The starting design is a 94-residue helical minibinder that lays its helices 2 and 5 against a mostly helical patch of a lophotrochozoan Mos1 transposase HTH domain-containing protein. Nothing here is measured: every structure and every effect on binding is a model's prediction.

Target sequence: MAESFSKQDVRSLMKFQFLQGKKPPDMFRELQQVLGKCAPTEQTVRKWYRLFAEGRESVEDNDRSGRPMTATNETVVKKVQELLDDDRRRTCEELAEDVGVSVGSVHTILTERLHLQKKFCKWVPHLLTGEQKMQRTVASSSHLRRFHREGEDFLSRIVAGDETWVYSWDPETKAQSAEWLPAHSPRPQKAIRKQGAMKIMHVMFFDSQGILLNWAVPQGTTVNGDYYRWILQEKLRPAIRKKRPDLLESGVILLHDNAPAHRKHNVVELLSKWGWEVLQHPAYSPDLSPCDFFLFPSVKKHLRGIRFDSVEHIEAACNQAVRQTDASGVSSGIRGLVNRWQKCKDIGGEYVE

Starting design: SHQYRRARRYLRKMMRRLSPEQIKEIFEILIEALGKYADTEEIRQALARAKQMLDNGEDPEDILAFLFENIHSEKMHRNIANGMRMLQKSFLGE

Predicted starting complex, target first:
Amino acid sequence: MAESFSKQDVRSLMKFQFLQGKKPPDMFRELQQVLGKCAPTEQTVRKWYRLFAEGRESVEDNDRSGRPMTATNETVVKKVQELLDDDRRRTCEELAEDVGVSVGSVHTILTERLHLQKKFCKWVPHLLTGEQKMQRTVASSSHLRRFHREGEDFLSRIVAGDETWVYSWDPETKAQSAEWLPAHSPRPQKAIRKQGAMKIMHVMFFDSQGILLNWAVPQGTTVNGDYYRWILQEKLRPAIRKKRPDLLESGVILLHDNAPAHRKHNVVELLSKWGWEVLQHPAYSPDLSPCDFFLFPSVKKHLRGIRFDSVEHIEAACNQAVRQTDASGVSSGIRGLVNRWQKCKDIGGEYVE
Amino acid sequence: SHQYRRARRYLRKMMRRLSPEQIKEIFEILIEALGKYADTEEIRQALARAKQMLDNGEDPEDILAFLFENIHSEKMHRNIANGMRMLQKSFLGE
């Protein structure tokens, strides 16, 4: 019985028939005999016969055929790297659109050329370098020793913050996205799964007592240093004053990643002016970020399987998901740092989980 | 070497602002972390000797110099300097 064949599989069959010297009528009849209703039309068979007769060697579609494996590929690789340096959350689909290649080509670039994997919705090295592992080990050991000295006072002062994209279709975030697969099955790829065309960025902050801020970034706005400074000054600090007035006096310990916006001088100067400590966070470490390993998965669990018709519906659903997450309790997100620091130290800076 | 000068700069900055007990903790963290990447007996012996020097209260600058003189891996030299930078950020917030 005929198996399901892709368009490229059928074109390869037609190429084989062409090389055998067969003509379109015989090619069509044989394909119809084998593939039945899945056979290409006689018109399609004649089209590809002419293409092969004219010297066409590729069975790919024209708009994706034949990019040289030379300077163009290196230019695409560099562009993908630059886009990821700007935002590690970018999907294969977004990257493919931006650089003008197929989603499959982007995935190959990410995994085989750049040696990346996706952890907690961020592209990170599949294998950490010795230097990256050293930084993770040192940071984890340092923070763990501080916890042993200061106990709950340390954890209670941590305010964790990060940005996340919320899509009109939020792909399944179950462990099966990073799941073990049989060697012969297709690998599920979150970036290849259809995500909705609409998205909204949320900037969220939380501490051991709950959500402090859930800020939806307006469409068309880039979270740069000026915008992040504005969020800290006009949204986060007032929220802390209202919800945690003693925290401003005892001292905030801000935990955020090394995104370019977070490292801008005007942000660093503001935090220094306020006397806010920035807890050192090693590069490529979403497994050590409470927003990445706890908060965002917890929020997005409530959005799983829902399709939204507008940005306004995405925002409303996300706000409700945040309220539900807050009501369930978030202290284990901050407390999870202690176990993750211990594991990271013990395994020499390898990824935890 | 360039990595030695980097590491020494970080150490001197920390020594000006941190207590001797904190500097000892910094070296304990560094030596333990480097031990996870020690892939030769030469490196392991150097780390053990540095730990002994630390326990004996020897000058932190002499311990740092000893590590760079007795470990001949450029990768390990980068690890030492990068580890000192991360420790400076953790203990000084810079």

On binder helix 2, I29 rests on target V138, S142 and R145, while A33, L34 and Y37 gather around target M134. Binder E25, E28 and E32 form salt bridges with target R149, R145 and K345, respectively. From helix 5, N79 touches target M134, N82 hydrogen-bonds to target E131, and M86 and L87 meet target V138. Each variant makes one edit to the running best, which begins as this design.

Changing L to W at position 34, in helix 2, comes out behind in the prediction. Both side chains lie against target M134. With tryptophan, binder L30 reaches target V138, but binder K36 and M86 lose touch with target G348 and P282, respectively. The larger ring may shift how the helices sit, and leucine stays.

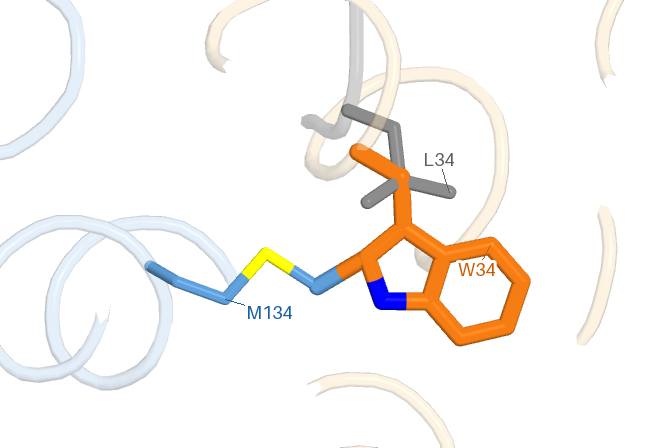
L to W at position 34 beside target M134, with the old side chain in gray, the new in orange and the target in blue. The close-ups each come from a single predicted structure, whose polar contacts are dashed; a bond that most other predictions lack is treated as absent in the text.

The edit of I to S at position 29 is predicted to be very harmful. Isoleucine spans target V138, S142 and R145, whereas the serine variant cannot be placed reliably on the target, so it has no contacts to compare. A small polar group probably cannot replace the branched hydrocarbon covering this patch. The edit is dropped.

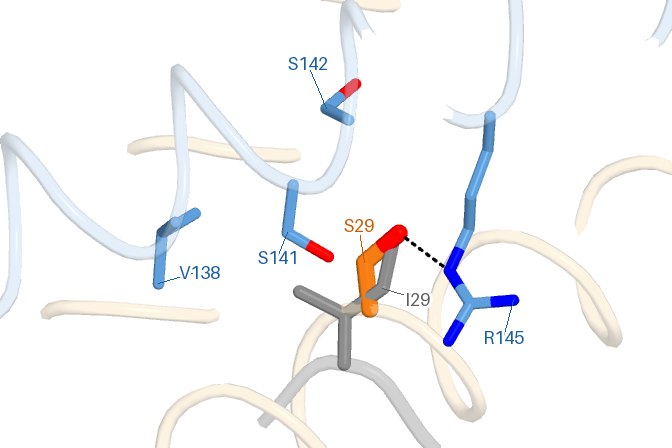
I to S at position 29, with target V138, S141, S142 and R145.

With E to M at position 32, the variant falls behind in the prediction. Methionine lies against target T137 and K345 but cannot form glutamate's salt bridge to that lysine, and binder M86 also parts from target P282. Charge pairing seems to be worth more here than added nonpolar contact, and E32 is retained.

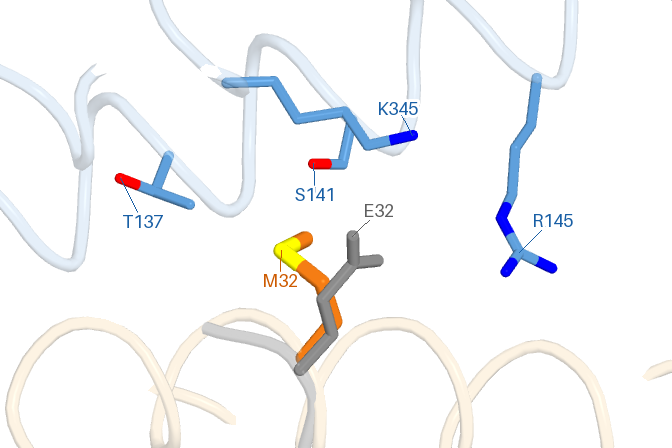
E to M at position 32, with target T137, S141, R145 and K345.

A variant carrying I to D at position 29 comes out far behind in the prediction. As with serine, no dependable bound arrangement emerges. Although aspartate could in principle pair with target R145, both results suggest that this site needs nonpolar bulk against target V138. The starting design remains the running best.

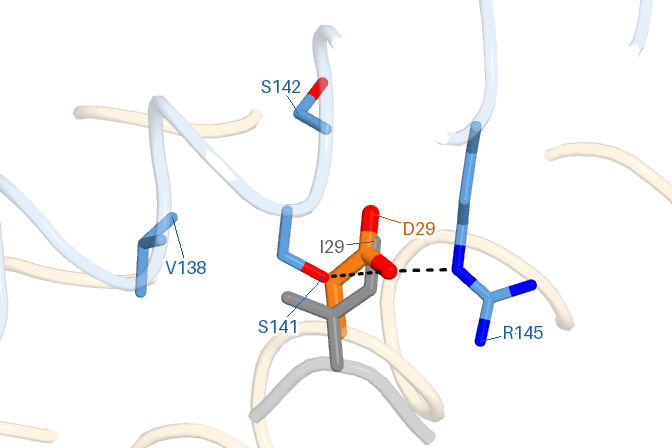
I to D at position 29, with target V138, S141, S142 and R145.

In helix 5, S to H at position 90 is predicted to be harmless, with no clear benefit. Serine only grazes target S142 and Q280; histidine rests on both and hydrogen-bonds to S142. Binder M86 meanwhile loses contact with target V138 and P282, which may cancel the gain. The edit is not carried forward.

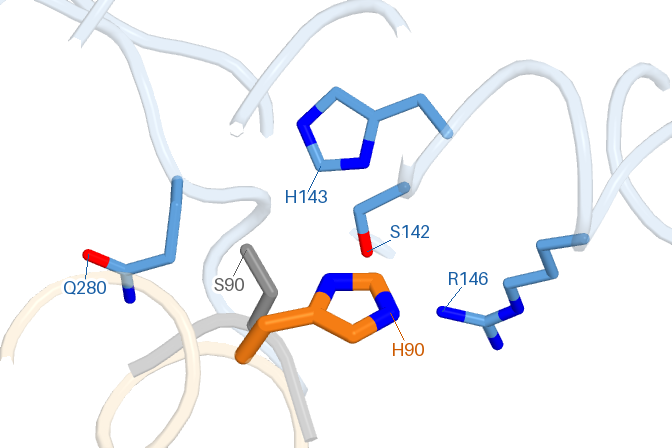
S to H at position 90, with target S142, H143, R146 and Q280.

Changing Y to F at position 37, in helix 2, comes out far ahead in the prediction. Tyrosine hydrogen-bonds to target T137 and to the backbone of target K133, M134 and G348. Phenylalanine gives up those bonds and the contact with G348, but keeps its ring against K133 and M134. Since only the hydroxyl is removed, one reading is that fitting it into this site, away from water, costs more than its hydrogen bonds return. This variant becomes the running best.

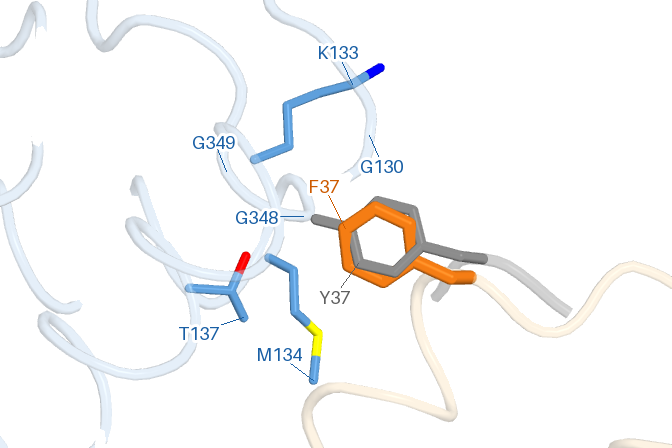
Y to F at position 37, with target G130, K133, M134, T137, G348 and G349.

On that background, S to D at position 90 comes out about level in the prediction. Serine's glancing approach to target S142, H143 and Q280 gives way to a hydrogen bond with S142 and closer contact with Q280. As with histidine, the new bond brings no net advantage, perhaps because water serves these polar groups equally well. Serine stays.

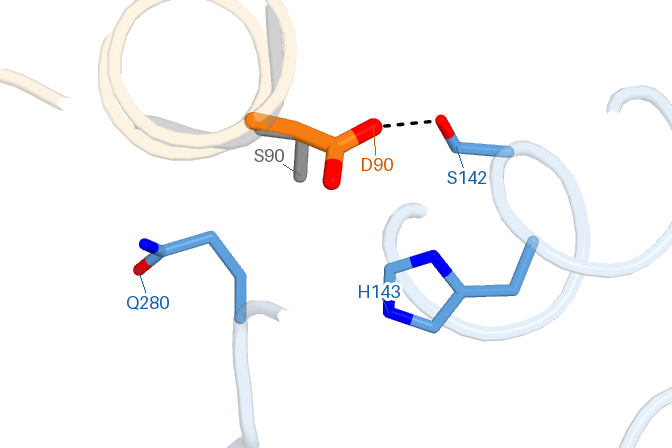
S to D at position 90, with target S142, H143 and Q280.

The edit of G to L at position 83, in helix 5, is predicted to be harmful. Glycine scarcely reaches target M134 and V138, while leucine contacts both, along with Q135. Binder K36 and S90 gain contacts too, but binder A33 loses target M134 and T137, and binder L34 also loses M134. Filling the apparent gap seems to push part of helix 2 away from the methionine, and glycine is kept.

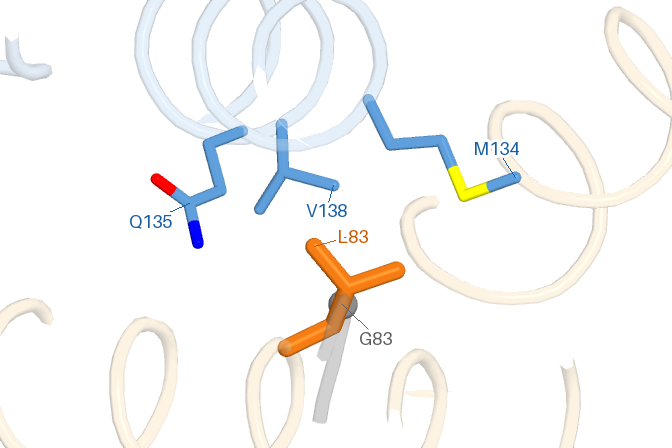
G to L at position 83, with target M134, Q135 and V138.

One helical turn away, N to L at position 79 is predicted to be helpful. Asparagine touches only target M134; leucine keeps that contact and extends to target G130 and E131, while binder F37 now also reaches G130. A nonpolar side chain that favors helices plausibly covers the surroundings of the methionine better than an amide does. L79 joins F37 in the running best.

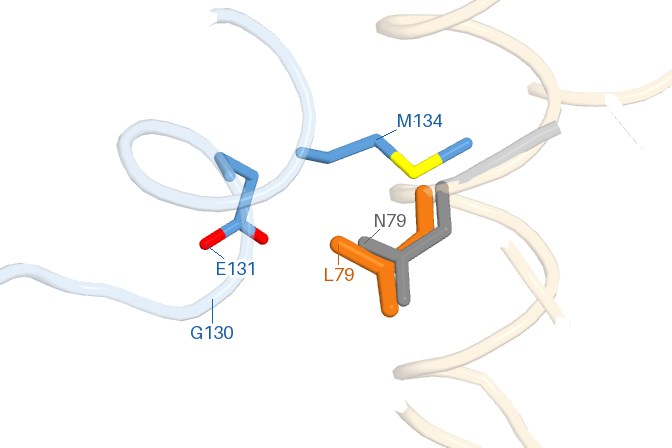
N to L at position 79, with target G130, E131 and M134.

With G to F at position 83, the variant lands far behind in the prediction. Where glycine allows a light approach to target M134 and V138, phenylalanine leaves the binder without a trustworthy placement. Together with the leucine result, this suggests too little room for a large side chain, especially a rigid ring. The running best is unchanged.

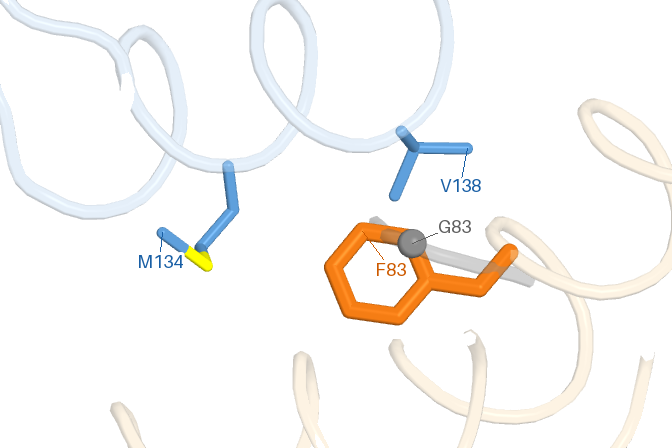
G to F at position 83, with target M134 and V138.

In helix 2, E to Y at position 25 is predicted to be strongly harmful. Both residues lean on target R145, but the salt bridge to target R149 becomes a hydrogen bond. Elsewhere, binder E32 gains a hydrogen bond to target S141, and binder K36 loses its bond to the backbone of target D346. Losing a negative charge beside the arginines is the likely cause, though the contacts alone do not explain so large a drop. Glutamate is retained.

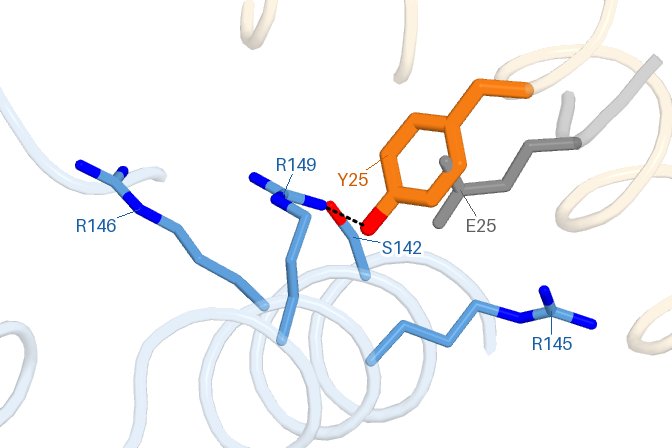
E to Y at position 25, with target S142, R145, R146 and R149.

A variant carrying N to A at position 82 comes out ahead in the prediction. In the running best, asparagine merely rests on target E131, without the hydrogen bond seen at the start. Alanine preserves that contact, and its backbone hydrogen-bonds to target Q135. Binder R78 now meets target E131, and binder M86 reaches target A139. The smaller, helix-favoring residue may let helix 5 settle closer, and the edit is carried forward.

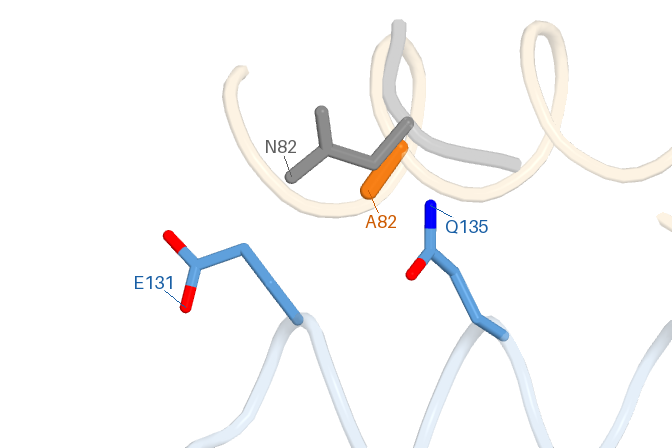
N to A at position 82, with target E131 and Q135.

Changing E to L at position 28 is predicted to be roughly neutral. Glutamate forms a salt bridge with target R145, which leucine only brushes, and binder E32 loses its own bridge to that arginine. The contacts do not explain why these losses cost so little. The running best keeps E28.

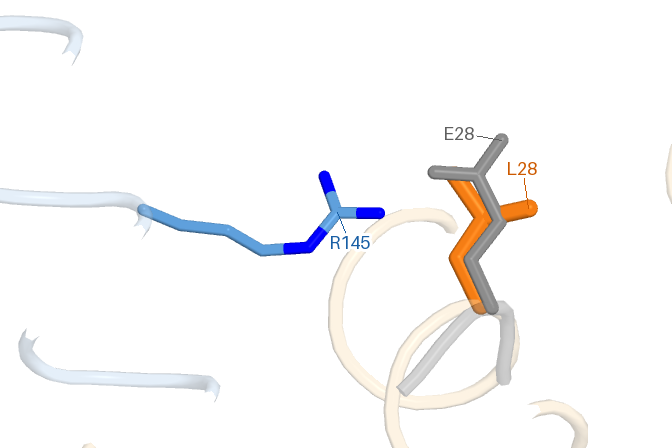
E to L at position 28, with target R145.

The best design overall combines Y to F at position 37, N to L at position 79 and N to A at position 82. It comes out far ahead of the starting design in the prediction, and its interface is modelled with confidence.

Final design: SHQYRRARRYLRKMMRRLSPEQIKEIFEILIEALGKFADTEEIRQALARAKQMLDNGEDPEDILAFLFENIHSEKMHRLIAAGMRMLQKSFLGE

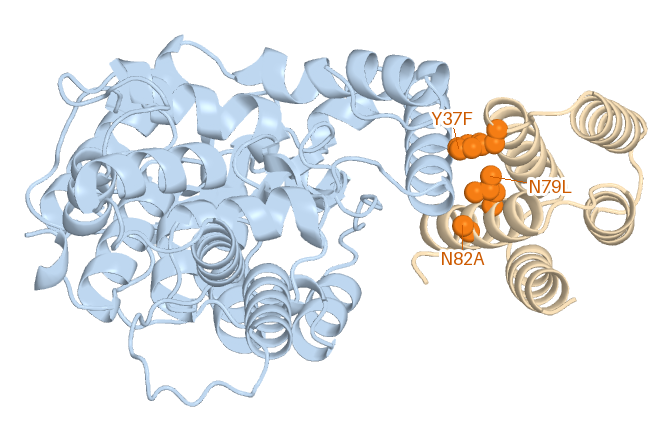
The final complex, with the target in pale blue, the binder in pale orange and the side chains that differ from the start as orange spheres.

Against this target, the predictions favor a binder that covers target M134 and V138 with closely fitted nonpolar side chains. Helix 2 supplies the branched I29, A33, L34 and a ring without a hydroxyl at position 37; helix 5 supplies L79, M86 and L87. Small residues are favored where helix 5 approaches the target, with alanine at 82 and glycine at 83. Beside this core, the predictions favor glutamates at 25 and 32, paired with target R149 and K345, while positions 28 and 90 tolerate the replacements tried. They disfavor a small polar or acidic residue at 29, tryptophan at 34, bulk at 83 and the uncharged replacements tried at 25 and 32. Added hydrogen bonds or contacts alone do not promise better predicted binding, particularly when they disturb the packing around target M134 and V138.